# Antibody variants against ribosomal protein bS20

The target is small ribosomal subunit protein bS20: MANHKSAKKMIKVIAKRTLINKMRKSKTRTAIRNLVDIIKSGDKENVVLAFRNAESNLHKCVNKGVIHRNTAARKISRLNAKVKALMTA

The starting antibody Fv, numbered sequentially along each chain: VH: QVQLVQSGAEVKKPGASVKVSCKASGYTFTFVVIHWVRQAPGQGLEWMGYIYPEFGGTKYHQNFKDRVTMTRDTSISTAYMELSRLRSDDTAVYYCARAGPEGLSETALAYWGQGTTVTVSS VL: DIVMSQSPSSLSASVGDRVTITCKSSQSLYSSYFNRNLLAWYQQKPGKSPKLLIYWASNLESGVPDRFSGSGSGTDFTLTISSLQPEDFATYYCQQRYSLPTFGQGTKLEIK

In silico complex, binder last:
């Protein structure tokens, strides 16, 4: 009886956690897409702010265990290089 | 060593188009923006625009935006500038250029092509 | 566009003279991203591509003689040639890279 009730509670906790993490991933993908669009348009005025927003979202995903630290670091490094190329244009 | 080698001189009639090429070597072509600058005889330097080779994204000066198209072919590390509806006052030397090394002259145009003379005459 | 105003538009000087060319921008060229004034100076000889002399207002490009120097900040900039040589006969341009690049109209230096 206690084992059955405990299992049902755990299913609900896992489902909620899964939804929150899906939302974090989606927010991060949106931030990265926005940054890439700003780079493509050549918008030097907004590109640094857009990069910091994308970077912040990637760090949040690492802190919540949604993505691995090394995966986020590589993506941040590649995005920063693209921002630098625009800023030196 | 970084090199930018441009296509040869062109003679065009008014109303025609010209496409100038700029072949890059000695660096990773997609990492650095290519600028286009022209100079009419006896006149100063006039910035036309740039292309970001990785994305193909461009920024054009207002004076050229409805007549210029900048493209690239990353497979041969080559940038292109096409100017349409040519007028006699488009007679100029056209240059491609890129920024200098990171941490040094990275915000200035340190490397220039040899220039391409375009003459527009009737 | 940021307007770049050079003065003088031309000058004549003798070998050994100290030469000063000024460049004024219509707004500040200081970038907080680079912590630098995004102003460059170029030399151009007839029939040749421009050659970078100075970047970040005062930094000498590699291979440029030390008789060339740059100074200034914000909106007011100066290129100085401390002892003019025969090979310095050229046209000089300033350029900003703070926004979409614009050049000064040029200063033609003729040697007497």
């Amino acid at each position: 009886m206690a084992n059955h009730k405990s299992a049902k509670k755990m299913i609900k906790v896992i489902a909620k956690r899964t939804l929150i993490n899906k939302m974090r991933k989606s927010k991060t993908r949106t931030a990265i897409r926005n940054l890439v669009d700003i780079i493509k348009s050549g918008d030097k005025e907004n590109v640094v702010l857009a990069f910091r927003n994308a970077e912040s979202n990637l760090h949040k995903c690492v802190n919540k265990g949604v993505i691995h630290r090394n995966t986020a670091a590589r993506k941040i490094s590649r995005l920063n290089a693209k921002v630098k190329a625009l800023m030196t244009a | 060593q970084v090199q930018l080698v441009q296509s040869g001189a062109e003679v065009k009639k008014p109303g025609a188009s010209v496409k100038v090429s700029c072949k890059a070597s000695g660096y990773t072509f997609t990492f650095v923006v290519i600028h286009w600058v022209r100079q009419a005889p006896g006149q100063g330097l006039e910035w036309m625009g740039y292309i970001y080779p990785e994305f193909g994204g461009t920024k054009y000066h207002q004076n050229f935006k409805d007549r210029v198209t900048m493209t690239r072919d990353t497979s041969i590390s080559t940038a292109y500038m096409e100017l349409s509806r040519l007028r006699s006052d488009d007679t100029a030397v056209y240059y491609c250029a890129r920024a200098g090394p990171e941490g040094l002259s990275e915000t200035a145009l340190a490397y220039w092509g040899q220039g391409t003379t375009v003459t527009v005459s009737s | 566009d940021i307007v770049m105003s050079q003065s003088p538009s031309s000058l004549s000087a003798s070998v050994g003279d100290r030469v000063t060319i000024t460049c004024k921008s219509s707004q500040s060229l200081y970038s907080s991203y680079f912590n630098r004034n995004l102003l460059a100076w170029y030399q151009q000889k007839p029939g040749k591509s421009p050659k970078l002399l100075i970047y970040w207002a005062s930094n000498l490009e590699s291979g440029v003689p030390d008789r060339f120097s740059g100074s200034g900040s914000g909106t007011d900039f100066t290129l100085t040639i401390s002892s003019l040589q025969p090979e310095d006969f050229a046209t000089y341009y300033c350029q900003q890279r703070y926004s979409l690049p614009t050049f000064g109209q040029g200063t033609k230096l003729e040697i007497k």

All structures and binding effects described here are predicted by computer, and none is measured.

## 1. Heavy-chain Y50W

Problem: What happens when heavy-chain Y50W puts a larger aromatic ring into CDR-H2?

Solution: The swap is predicted to strengthen binding over the starting design. Tyrosine rests only against target A89, while tryptophan keeps that contact and also reaches G42 and L86. The broader ring probably buries more nonpolar surface, spanning a target loop and the end of its last helix. W50 is carried forward.

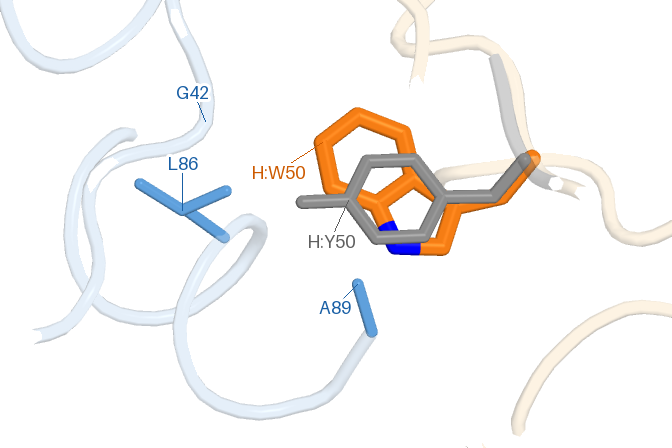
Heavy-chain Y50W beside target G42, L86 and A89, with the old side chain gray, the new one orange and target residues blue. Each close-up shows one of several predicted models, with close polar atoms joined by dashes; some don't hold up in repeat predictions, and the text doesn't count them.

## 2. Light-chain S99N

Problem: Does it matter if light-chain S99N trades a hydroxyl for an amide in CDR-L3?

Solution: Predicted binding is essentially unchanged. Serine and asparagine both only graze target K44, so there seems little to gain or lose. The best design so far keeps S99.

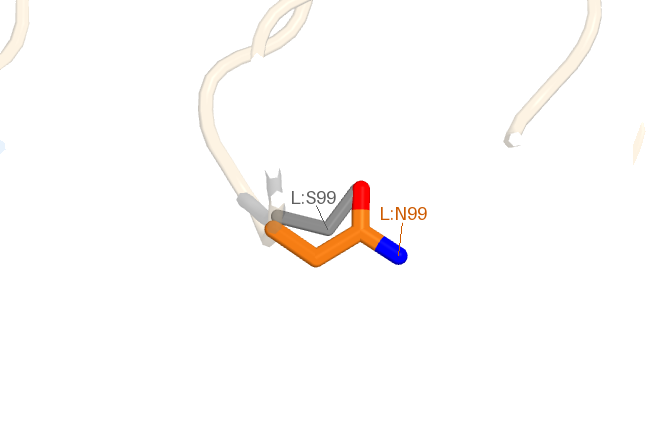
Light-chain S99N, with no target residue near enough to draw.

## 3. Heavy-chain Y52Q

Problem: Heavy-chain Y52Q replaces a CDR-H2 ring with a flexible polar side chain. How does it fare?

Solution: It underperforms in silico and is set aside. Tyrosine lies against target I39, A85 and L86 and hydrogen-bonds to the K82 backbone, whereas glutamine merely brushes I39, K40 and L86. Light-chain Y33 gains contact with target K84, but that apparently cannot make up for uncovering a hydrophobic patch.

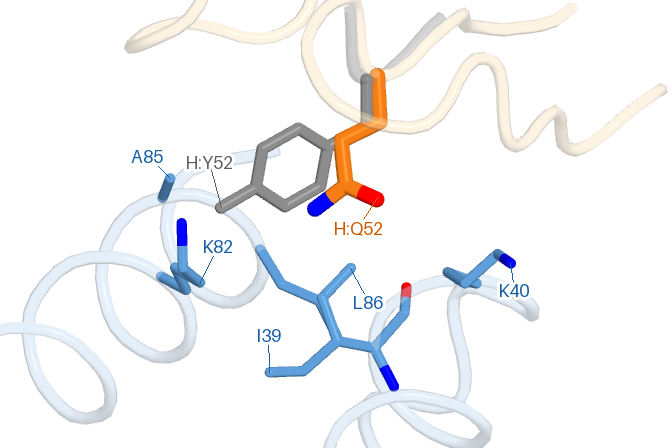
Heavy-chain Y52Q with target I39, K40, K82, A85 and L86.

## 4. Heavy-chain Y52Q and F55Y

Problem: What if heavy-chain Y52Q comes with F55Y, which adds a hydroxyl in the same loop?

Solution: The pair is predicted to weaken binding. Q52 only skims target A85. Y55 gains a hydrogen bond to the target I39 backbone and still meets I39 and K40, but loses phenylalanine's contacts with V36 and K82. The new bond does not appear to repay the lost packing, though the effect of F55Y alone is unknown.

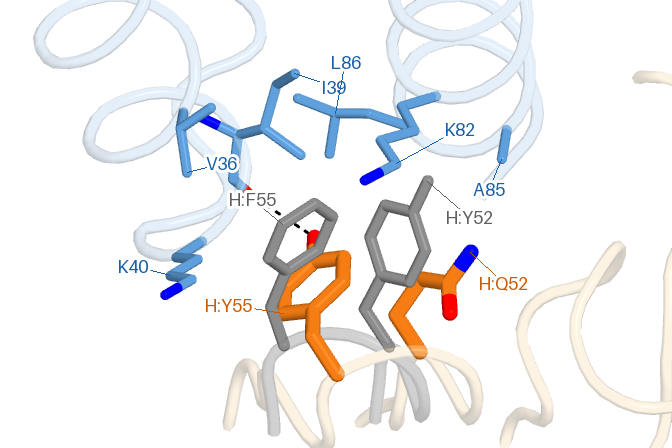
Heavy-chain Y52Q and F55Y with target V36, I39, K40, K82, A85 and L86.

## 5. Heavy-chain E102D and light-chain F34H

Problem: Heavy-chain E102D shortens a CDR-H3 acid, and light-chain F34H makes a CDR-L1 ring polar. What is the net effect?

Solution: Together they are predicted to be harmful. E102 forms a salt bridge with target K84, which the shorter aspartate hardly reaches. H34 stays against target M87 but exchanges packing on T88 for a hydrogen bond, and heavy-chain T107 gains contact with T88. The missing bridge is a plausible cause, but either swap could contribute.

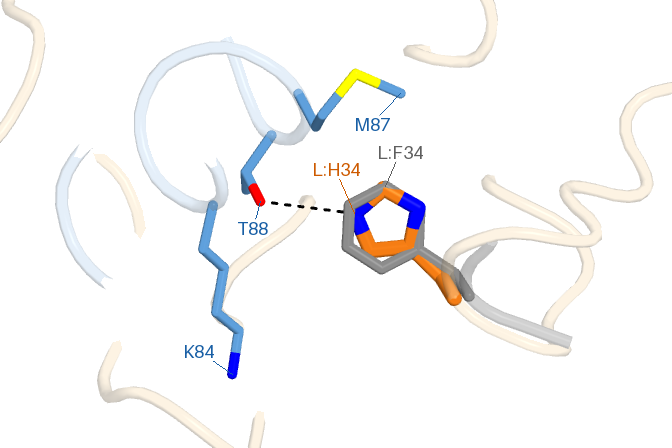
Light-chain F34H with target K84, M87 and T88.

## 6. Heavy-chain E54S

Problem: How does heavy-chain E54S, a small neutral residue in place of a CDR-H2 acid, compare?

Solution: Predicted binding weakens sharply. Glutamate both lies against target K82 and forms a salt bridge with it. Serine lacks the charge and length to do so, which likely explains the loss, although the mutant yields no reliable pose to inspect.

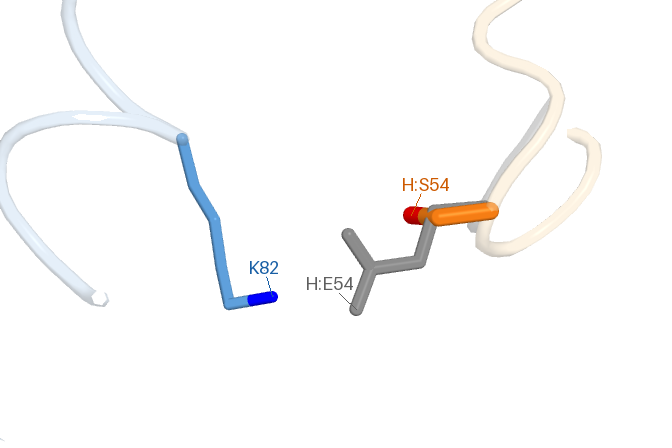
Heavy-chain E54S laid onto the earlier design's pose, beside target K82.

## 7. Heavy-chain E106L

Problem: What follows when heavy-chain E106L turns a CDR-H3 acid hydrophobic?

Solution: This mutant falls far behind in silico. Glutamate pairs with the charge of target K84 and sits against T88, while leucine keeps only a faint touch on T88. Light-chain R97 also loses its hydrogen bond to the target T88 backbone. Leucine seems to find no hydrophobic contact to offset the salt bridge.

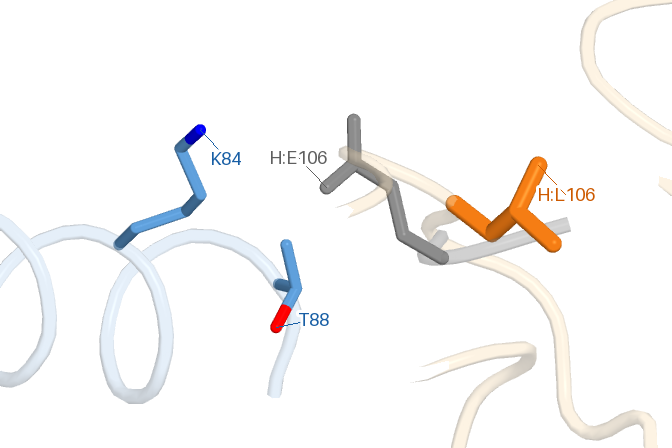
Heavy-chain E106L with target K84 and T88.

## 8. Light-chain R97S and S99N

Problem: Light-chain R97S removes a long, positive side chain from CDR-L3, and S99N accompanies it. Which way does binding move?

Solution: The mutant outperforms the best design so far in silico. Arginine contacts target T88 and A89 and hydrogen-bonds to the M87 and T88 backbones, but it also holds its charge near target K44. Serine gives up those contacts and makes a backbone hydrogen bond with K44, while heavy-chain T107 settles against target T88.

N99 still only grazes K44 and makes no difference alone, so R97S probably supplies the gain, perhaps by relieving repulsion. Both swaps are carried forward.

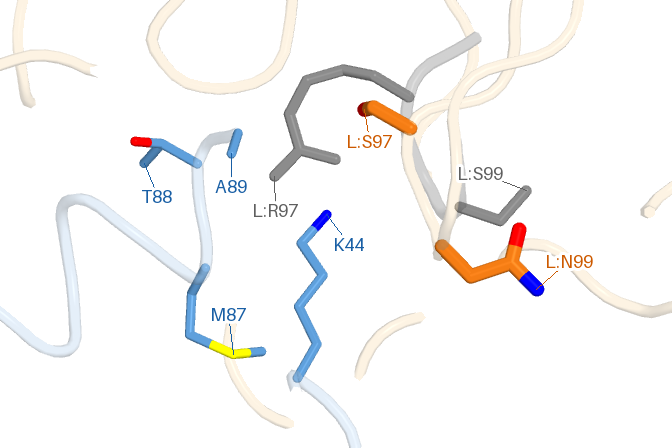
Light-chain R97S and S99N with target K44, M87, T88 and A89.

## 9. Heavy-chain W50R

Problem: What does heavy-chain W50R, exchanging one large CDR-H2 side chain for another, do?

Solution: It is predicted to be very harmful. Tryptophan covers target G42, L86 and A89, and with arginine no dependable pose emerges. A flexible, charged group is presumably a poor match for this nonpolar patch, especially with target K44 nearby.

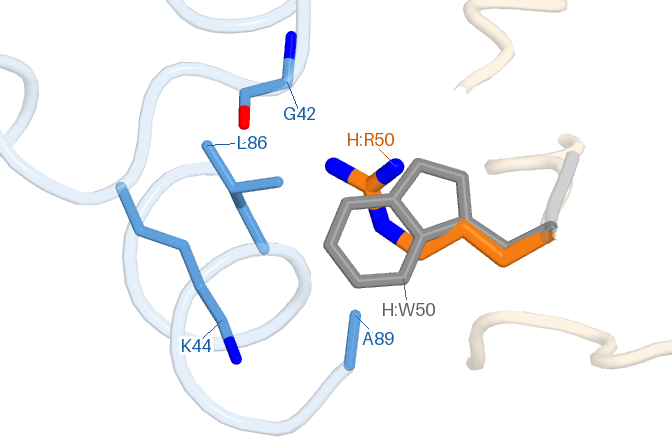
Heavy-chain W50R laid onto the earlier design's pose, with target G42, K44, L86 and A89.

## 10. Light-chain N99Y

Problem: Light-chain N99Y brings an aromatic ring into CDR-L3. Does that help, hurt or neither?

Solution: The swap is predicted to be harmless but no help, so N99 stays. Asparagine brushes target K44, and tyrosine just as lightly brushes K44 and E45. With serine, asparagine and tyrosine all faring alike, this position appears peripheral.

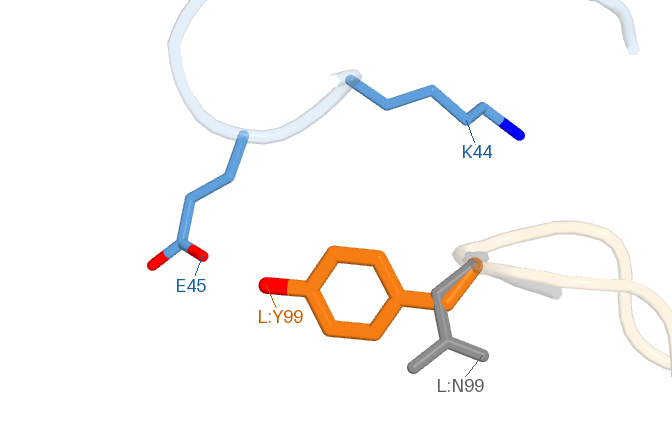
Light-chain N99Y with target K44 and E45.

## 11. Heavy-chain W50Y and light-chain F34Y

Problem: Heavy-chain W50Y restores the starting CDR-H2 residue, while light-chain F34Y adds a hydroxyl in CDR-L1. What results?

Solution: Binding is predicted to weaken greatly. Beforehand, W50 meets target G42, L86 and A89, and F34 meets M87 and T88. Afterward, the antibody cannot be placed with confidence. Mutant 1 suggests that losing tryptophan accounts for some of the drop, but the share due to F34Y is unresolved.

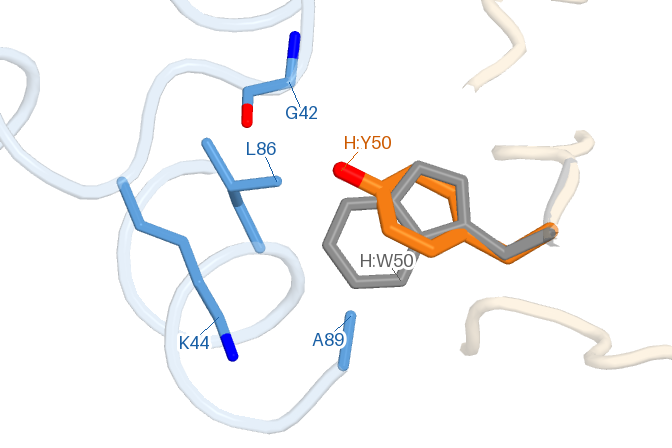
Heavy-chain W50Y laid onto the earlier design's pose, with target G42, K44, L86 and A89.

## 12. Light-chain Y33S

Problem: How does light-chain Y33S perform, keeping a hydroxyl in CDR-L1 without the ring?

Solution: It underperforms by a wide margin in silico. Tyrosine presses against target V48 and M87, whereas serine scarcely reaches M87. The salt bridge from heavy-chain E106 to target K84 also disappears, suggesting that the ring both covers hydrophobic surface and steadies neighboring contacts.

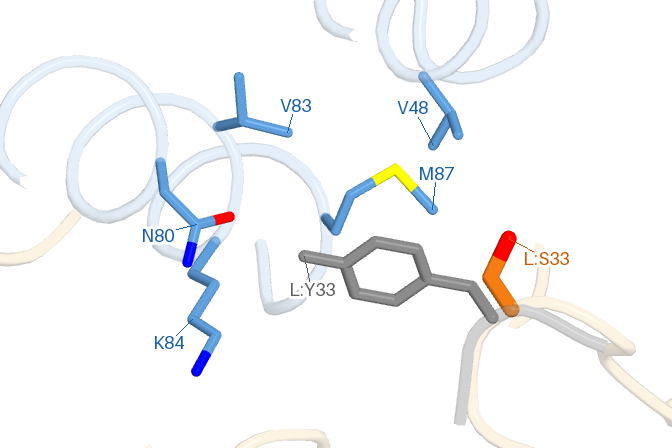
Light-chain Y33S with target V48, N80, V83, K84 and M87.

## 13. Heavy-chain E106Q

Problem: Heavy-chain E106Q preserves this CDR-H3 residue's size and removes its charge. What should we expect?

Solution: The swap is predicted to weaken binding. Glutamine loses the salt bridge to target K84 and most of the contact with T88, and heavy-chain E102 loses its own bridge to K84. Since leucine and glutamine both fall short, the negative charge is probably what matters.

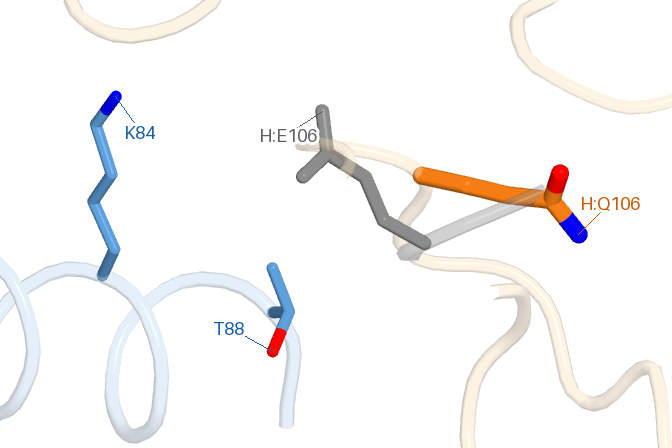
Heavy-chain E106Q with target K84 and T88.

## 14. Heavy-chain K59E

Problem: What comes of reversing a CDR-H2 charge with heavy-chain K59E?

Solution: A large loss of binding is predicted, with no trustworthy pose. Lysine only skims target S41 and G42, so its contacts do not explain the size of the effect. Repulsion between the new glutamate and nearby target D43 is one possibility.

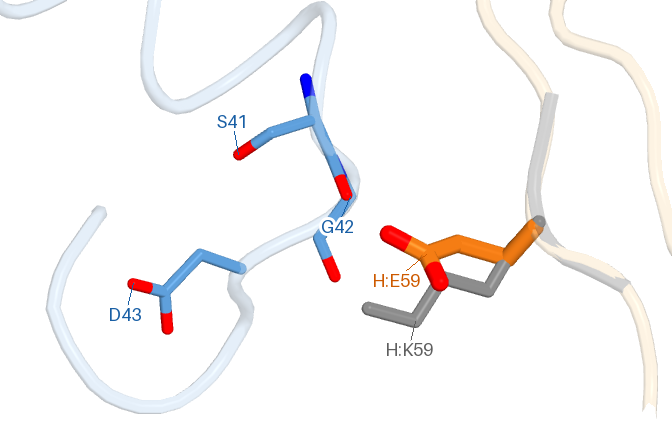
Heavy-chain K59E laid onto the earlier design's pose, with target S41, G42 and D43.

## 15. Heavy-chain G57N

Problem: Heavy-chain G57N puts a side chain where CDR-H2 has a glycine. How does the design respond?

Solution: The swap is predicted to be helpful. Glycine hardly meets target K40, while asparagine rests against it and hydrogen-bonds to the backbones of I39 and K40. Backbone groups at a helix end are often free to take partners, which may be why an amide suits this spot. Heavy-chain Y52 loses its hydrogen bond to the target K82 backbone, apparently a smaller cost. N57 is carried forward.

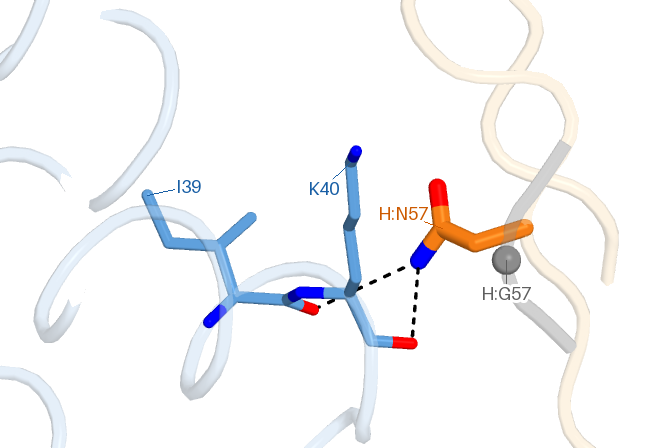
Heavy-chain G57N with target I39 and K40.

## 16. Heavy-chain E102W and T107K

Problem: What happens when heavy-chain E102W and T107K add a ring and a positive charge to CDR-H3?

Solution: The pair underperforms in silico. W102 lies against target K84 and T88 but forfeits the salt bridge. K107 keeps threonine's contact with target T88 and adds hydrogen bonds to the M87 and A89 backbones, yet sits near the like charge of K44.

Target K84 also loses its bridge to heavy-chain E106 and its contact with light-chain Y33, and heavy-chain K59 loses a hydrogen bond to the target S41 backbone. Poorer charge matching may outweigh the new contacts, though neither swap is tested alone.

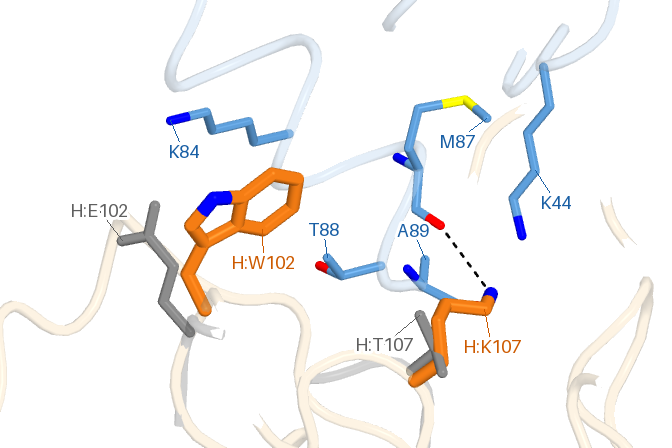
Heavy-chain E102W and T107K with target K44, K84, M87, T88 and A89.

## 17. Light-chain F34S

Problem: Light-chain F34S makes a CDR-L1 residue small and polar. Where does that leave binding?

Solution: It is predicted to be much weaker. Phenylalanine covers target M87 and T88, while serine holds no lasting contact. The pose shifts, and light-chain Y33 comes away from target K84. The adjacent rings seem to work together to seat this loop.

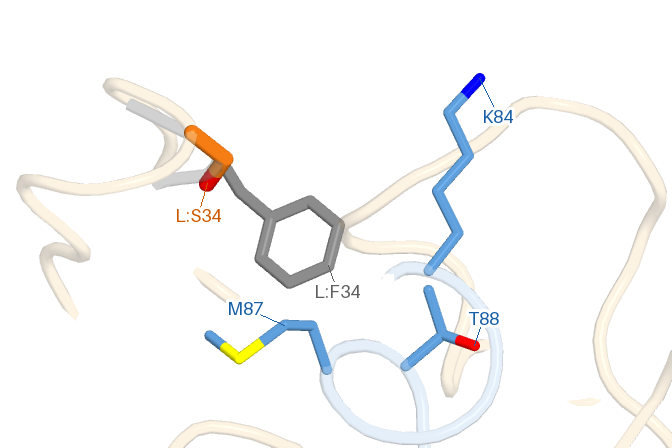
Light-chain F34S with target K84, M87 and T88.

## 18. Heavy-chain F55M and E102F

Problem: How do heavy-chain F55M in CDR-H2 and E102F in CDR-H3 fare together?

Solution: They are predicted to be severely harmful. F55 lies across target V36, I39, K40 and K82, and E102 bridges to K84. The mutant adopts a different pose, with M55 on target L49 and A50 and F102 on K22. Removing two anchors at once may undo the original arrangement, but their effects cannot be separated.

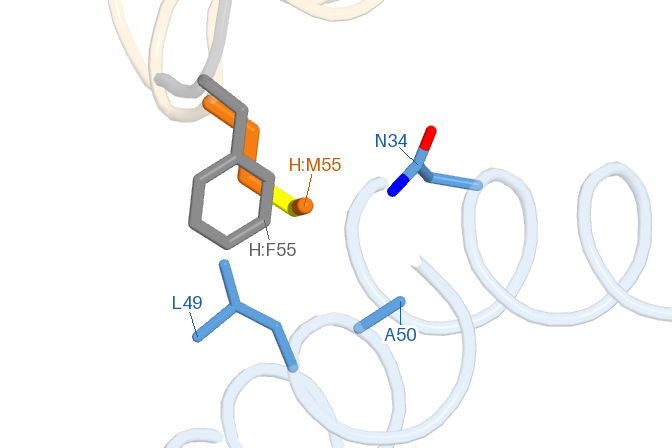
Heavy-chain F55M, with the old binder laid onto the new pose, near target N34, L49 and A50.

## What the predictions favor

The best design overall is mutant 15, which carries heavy-chain Y50W and G57N with light-chain R97S and S99N. It far outperforms the start in silico, and its interface is confidently predicted.

Its sequence is: VH: QVQLVQSGAEVKKPGASVKVSCKASGYTFTFVVIHWVRQAPGQGLEWMGWIYPEFGNTKYHQNFKDRVTMTRDTSISTAYMELSRLRSDDTAVYYCARAGPEGLSETALAYWGQGTTVTVSS VL: DIVMSQSPSSLSASVGDRVTITCKSSQSLYSSYFNRNLLAWYQQKPGKSPKLLIYWASNLESGVPDRFSGSGSGTDFTLTISSLQPEDFATYYCQQSYNLPTFGQGTKLEIK

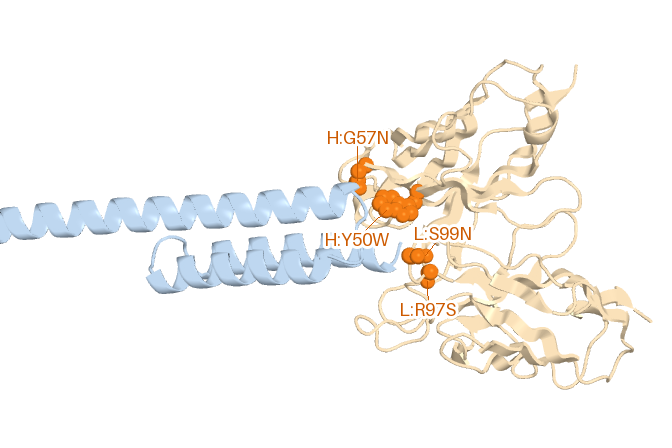
The whole final complex, with the target pale blue, the binder pale orange and side chains that differ from the start as orange spheres.

The predictions favor aromatic rings over the target's nonpolar surface. Heavy-chain W50 covers target G42, L86 and A89, heavy-chain Y52 and F55 gather around target I39, and light-chain Y33 and F34 share target M87. They also favor glutamates facing the target's lysines: heavy-chain E54 for K82, and heavy-chain E106 and E102 for K84. The case for F55 and E102 rests on contacts and paired swaps only.

Compact polar residues are preferred at heavy-chain 57, where asparagine bonds to the target backbone, and at light-chain 97, where serine avoids a like charge beside target K44. Heavy-chain 59 does much better as lysine than as glutamate, while light-chain 99 tolerates every residue tried.

The predictions argue against replacing the interface rings with small or polar side chains, neutralizing the bridging acids, and placing positive charge near target K44, even when that charge brings extra hydrogen bonds.